# Designing an antibody against a stress responsive barrel protein

The target is a stress responsive alpha/beta barrel protein from Sphingobacteriaceae, possibly one domain of it.

Target sequence: MNKELLHSVLFWLDPALPAEEVENFKGFFEELEKIPTVKKLQFGRAASTGERAVVDNSFTYSMVATFASLEDHDSYQEDDLHHRAIEKYSKYWTKVVVHDMLVI

The binder is an antibody Fv, numbered sequentially along each chain.

Starting design: VH: QVQLLQGGAGLLKPSETLSLTCAVYGGSINAFVWSWIRQPPGKGLEWIGEINNDGNTNYNPSLESRISISVDTSKNQVFLRVRFVTAADTAVYFCSGGYTILYPYFGFAIWGQGTMVTVSS VL: DIVMTQSPLSLPVTPGEPASISCRSSQSLVDSRGRNYLVWYLQKPGQAPHLLIYLASKRKSGVPGRFSGSGSGTDFTLKISRVEVEDVGVYYCMQHLQDPPTFGQGTKLEIK

The site is largely helical, running from acidic Glu71, Asp74 and Glu78 past His83 and Ile86 to Trp93 and a neighbouring strand. All structures and binding outcomes here are computational estimates, and none has been measured.

## 1. Heavy F106I

Problem: Heavy Phe106, in CDR-H3, rests against target His83. Does F106I improve recognition of the target?

Solution: No, predicted recognition is unaffected, and the starting design stays. Isoleucine also reaches His83, so this contact apparently needs no aromatic ring.

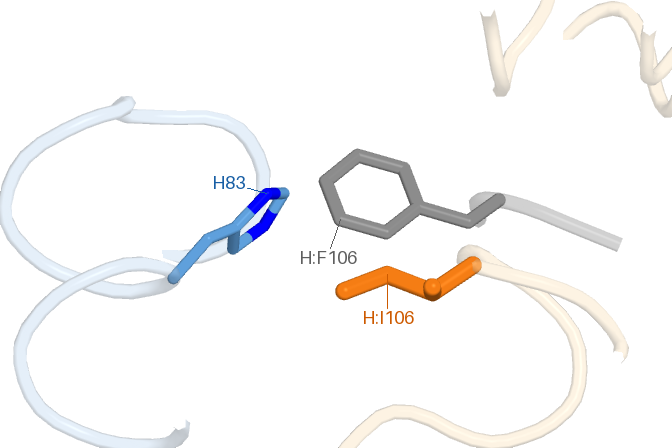
Heavy F106I beside His83, with the old side chain gray, the new one orange and target residues blue. These views use one predicted model apiece and draw its polar contacts as dashes; the text goes by what most predictions agree on, which may be fewer bonds.

## 2. Heavy N30G

Problem: Heavy Asn30, in CDR-H1, has no lasting target contact. Is binding diminished with N30G?

Solution: No, predicted binding is enhanced, making this candidate the best design so far. The pose shifts and Gly30 grazes target Trp93 and Thr94. Heavy Tyr99 and Ile101 gain contact with target Ile86, while heavy Leu102 leaves Trp93 and Val96. Removing the side chain may let the loop settle differently.

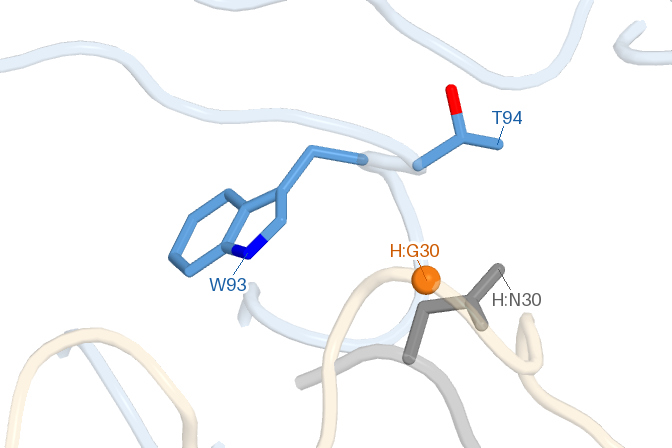
Heavy N30G near target Trp93 and Thr94.

## 3. Light R35K

Problem: Light Arg35, in CDR-L1, forms salt bridges with target Asp74 and Glu78. Would R35K make the complex more or less stable?

Solution: Much less stable, by prediction, and no reliable pose emerges. Lysine keeps the charge, but arginine's broad guanidinium group probably spans two carboxylates better.

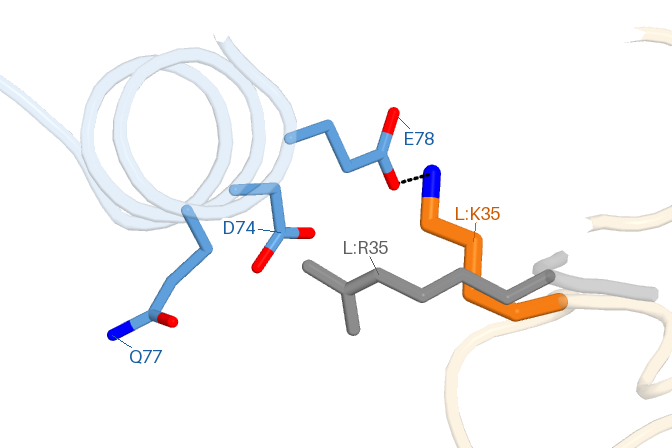
Light R35K near target Asp74, Gln77 and Glu78.

## 4. Heavy Y99E

Problem: Heavy Tyr99, in CDR-H3, lies against target Ile86, Glu87 and Ser90. Does Y99E reduce affinity?

Solution: Yes, predicted affinity decreases. Glutamate keeps only the Ile86 contact. It covers less of the helix and may be repelled by Glu87.

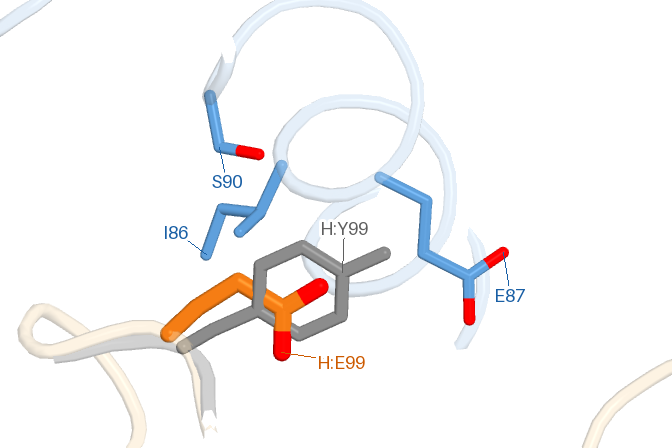
Heavy Y99E near target Ile86, Glu87 and Ser90.

## 5. Heavy Y105E

Problem: Heavy Tyr105, in CDR-H3, brushes target Gln77 and His83. True or false: Y105E would outperform the best design so far.

Solution: False, it is predicted to underperform badly, and its pose is uncertain. Losing the ring and adding negative charge near an acidic surface could both contribute.

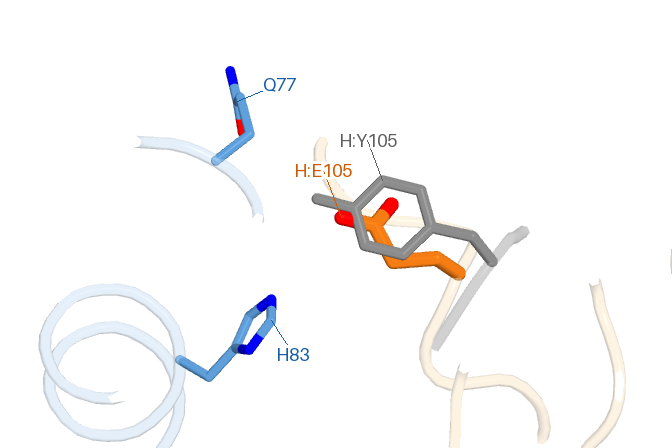
Heavy Y105E near target Gln77 and His83.

## 6. Heavy Y99F

Problem: Heavy Tyr99 spans target Ile86, Glu87 and Ser90. Describe the change in predicted affinity from Y99F.

Solution: Predicted affinity falls sharply. Phenylalanine keeps Ile86 and Glu87 but, like glutamate, misses Ser90, and neighbouring CDR-H3 contacts rearrange. The full hydroxyl-tipped ring seems to matter, though the contacts do not explain why phenylalanine fares so poorly.

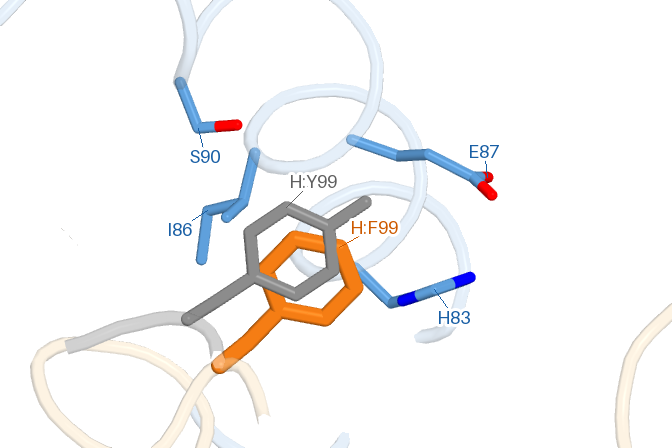
Heavy Y99F near target His83, Ile86, Glu87 and Ser90.

## 7. Heavy N53R + F106Y

Problem: Heavy Asn53, in CDR-H2, skims target Lys95 and Val96, while heavy Phe106 contacts His83 and Glu87. Does N53R + F106Y improve recognition?

Solution: No, predicted recognition worsens greatly. The pose shifts, Arg53 grazes target Trp93, and Tyr106 keeps His83 and hydrogen-bonds to Asp80. Heavy Tyr99 loses its hold on the helix, a plausible cost that this candidate cannot pin on either mutation.

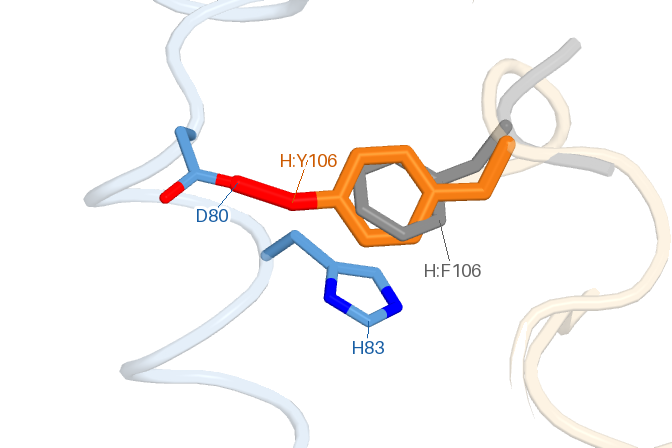
Heavy F106Y near target Asp80 and His83, with the old binder overlaid on the new pose.

## 8. Light L55R + K60T

Problem: In CDR-L2, light Leu55 lightly contacts target Glu78, and light Lys60 pairs with Glu87. Is binding diminished with L55R + K60T?

Solution: Yes, predicted binding is greatly diminished. Light Arg55 and Lys58 form salt bridges to Glu78, but light Arg35 loses its own, and Thr60 lets go of Glu87. Crowding positive charges around one glutamate may not repay those losses, though the two mutations are not separated.

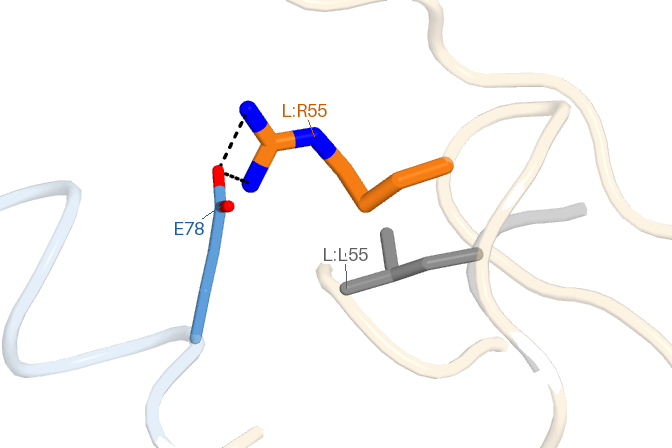
Light L55R beside target Glu78.

## 9. Heavy Y105H

Problem: Heavy Tyr105 makes only slight contact with target Gln77 and His83. Would Y105H make the complex more or less stable?

Solution: The modelled complex is far less stable. Histidine merely grazes target Glu78. As with glutamate, tyrosine's size may be missed, although its sparse contacts hardly explain so large a drop.

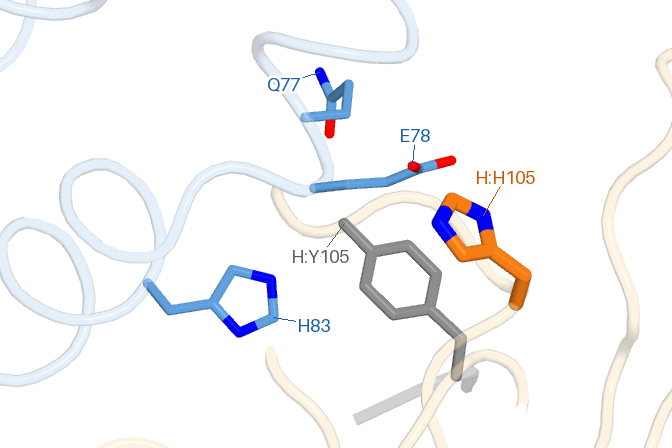
Heavy Y105H near target Gln77, Glu78 and His83.

## 10. Heavy Y105H + light R35K

Problem: Heavy Tyr105 borders target Gln77 and His83, and light Arg35 bridges Asp74 and Glu78. Does Y105H + R35K reduce affinity?

Solution: Yes, predicted affinity decreases steeply, with no dependable pose. Each mutation is damaging alone, and neither rescues the other.

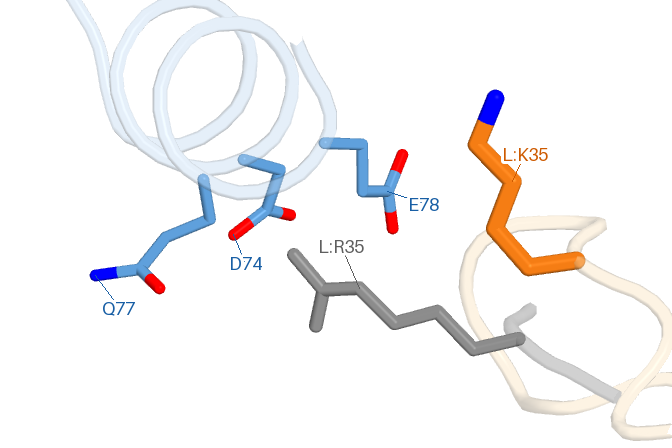
Light R35K near target Asp74, Gln77 and Glu78.

## 11. Light Y54F

Problem: Light Tyr54, a framework residue, leans on target His83 and hydrogen-bonds to it. True or false: Y54F would outperform the best design so far.

Solution: False, it is expected to underperform. The ring still meets His83, but the hydrogen bond disappears and CDR-H3 contacts rearrange. The hydroxyl probably helps position the antibody.

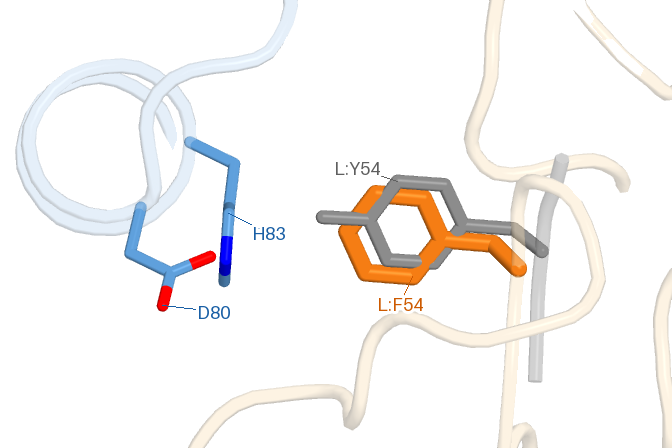
Light Y54F near target Asp80 and His83.

## 12. Heavy G26E + S28H

Problem: In CDR-H1, heavy Gly26 grazes target Lys91 and heavy Ser28 touches Thr94. Describe the change in predicted affinity from G26E + S28H.

Solution: Predicted affinity rises, and this becomes the best design so far. Glu26 still only grazes Lys91. His28 nestles against target Asp14, Trp93 and Thr94, hydrogen-bonding to Asp14 and the Lys91 backbone, while heavy Ile101 leaves Trp93 and Val96. The new polar network could explain the gain, but neither mutation is tested alone.

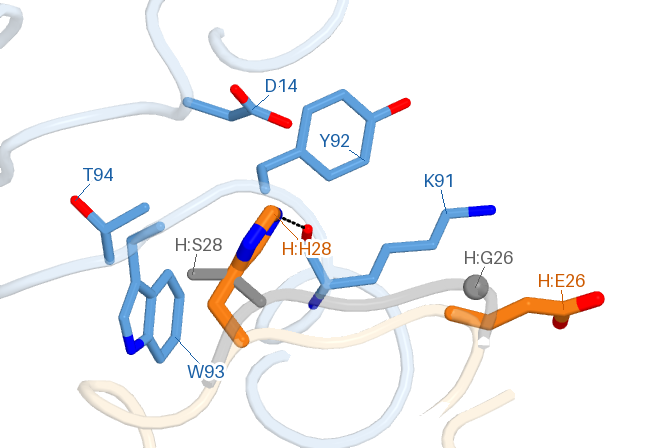
Heavy G26E + S28H near target Asp14, Lys91, Trp93 and Thr94.

## 13. Heavy H28F + F106V

Problem: Heavy His28 hydrogen-bonds to target Asp14 and the Lys91 backbone, and heavy Phe106 rests on His83. Does H28F + F106V improve recognition?

Solution: No, predicted recognition worsens. Phe28 touches Asp14, Lys91 and Thr94 without hydrogen bonds, and Val106 scarcely reaches His83. Heavy Tyr105 also loses hydrogen bonds it had acquired to target Gln77 and His83. Either mutation could be responsible.

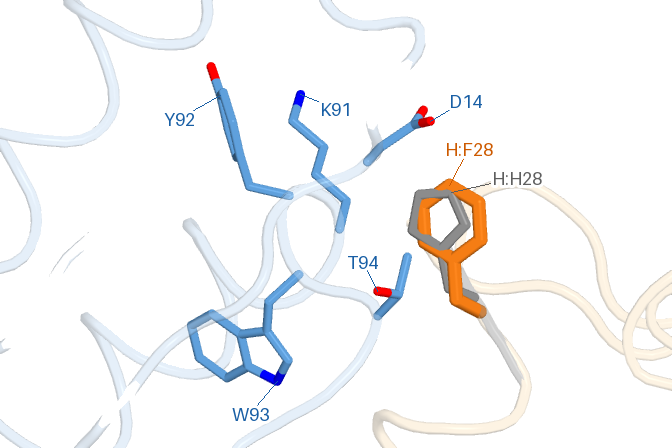
Heavy H28F near target Asp14, Lys91, Trp93 and Thr94.

## 14. Heavy I101L

Problem: Heavy Ile101, in CDR-H3, contacts target Phe11 and Ile86. Is binding diminished with I101L?

Solution: No, modelled binding is enhanced, giving a new best design so far. Leucine keeps Ile86 and trades Phe11 for Trp93 and Val96. Branching farther from the backbone likely suits this hydrophobic patch.

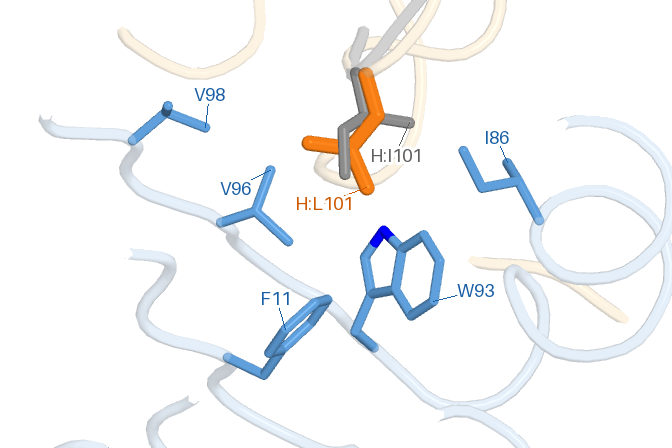
Heavy I101L near target Phe11, Ile86, Trp93 and Val96.

## 15. Heavy F106Y

Problem: Heavy Phe106 still sits against target His83. Would F106Y make the complex more or less stable?

Solution: About equally stable, by prediction, so Phe106 stays. Tyrosine keeps His83 and adds a hydrogen bond to target Glu87, perhaps only replacing one to water. This tolerance casts suspicion on N53R in candidate 7, although the surrounding design differs.

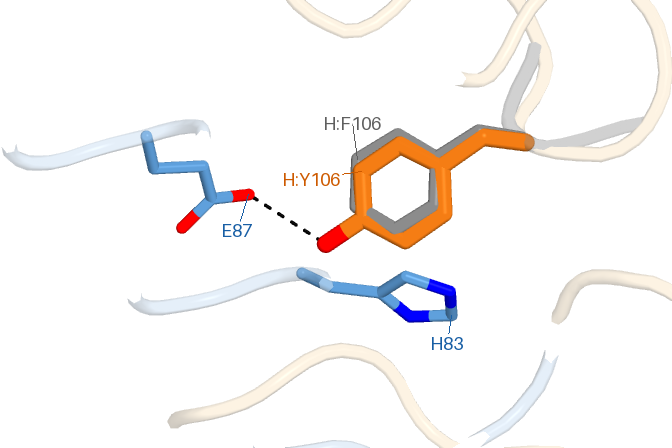
Heavy F106Y near target His83 and Glu87.

## The final design

Candidate 14 is best overall, carrying heavy G26E + S28H + N30G + I101L. Its modelled interface is confident, and it is predicted to bind far better than the start.

Final design: VH: QVQLLQGGAGLLKPSETLSLTCAVYEGHIGAFVWSWIRQPPGKGLEWIGEINNDGNTNYNPSLESRISISVDTSKNQVFLRVRFVTAADTAVYFCSGGYTLLYPYFGFAIWGQGTMVTVSS VL: DIVMTQSPLSLPVTPGEPASISCRSSQSLVDSRGRNYLVWYLQKPGQAPHLLIYLASKRKSGVPGRFSGSGSGTDFTLKISRVEVEDVGVYYCMQHLQDPPTFGQGTKLEIK

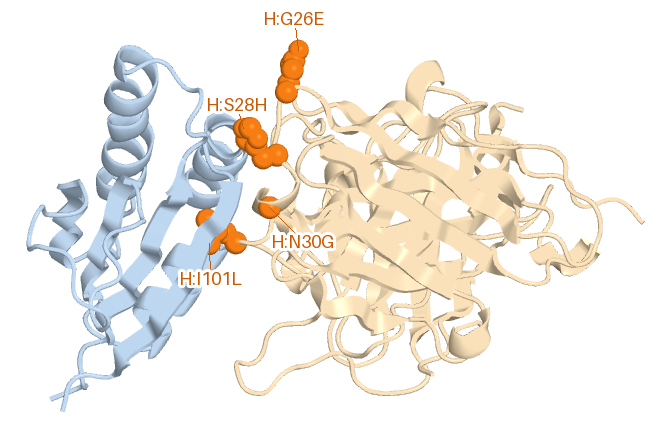
The final complex, with the target pale blue, the binder pale orange and changed side chains as orange spheres.

## What this target wants

The predictions favor positive charges spread across the target's acidic residues: light Arg33 at Glu71 and Asp74, light Arg35 at Asp74 and Glu78, and light Lys60 at Glu87. They favor tyrosines along the helices: heavy Tyr99 over Ile86, Glu87 and Ser90, heavy Tyr105 at Gln77, and light Tyr54 at His83.

The hydrophobic patch of Ile86, Trp93 and Val96 suits leucine at heavy 101. In CDR-H1, glycine is favored at heavy 30, and histidine at heavy 28, introduced with Glu26, supplies hydrogen bonds near target Asp14. Heavy 106 accepts phenylalanine, isoleucine or tyrosine against His83.

The predictions argue against lysine at light 35, against removing the hydroxyl at heavy 99 or light 54, and against glutamate at heavy 99 or 105 or histidine at 105. Exchanging the Glu87 salt bridge for more charge around Glu78 also appears unfavorable.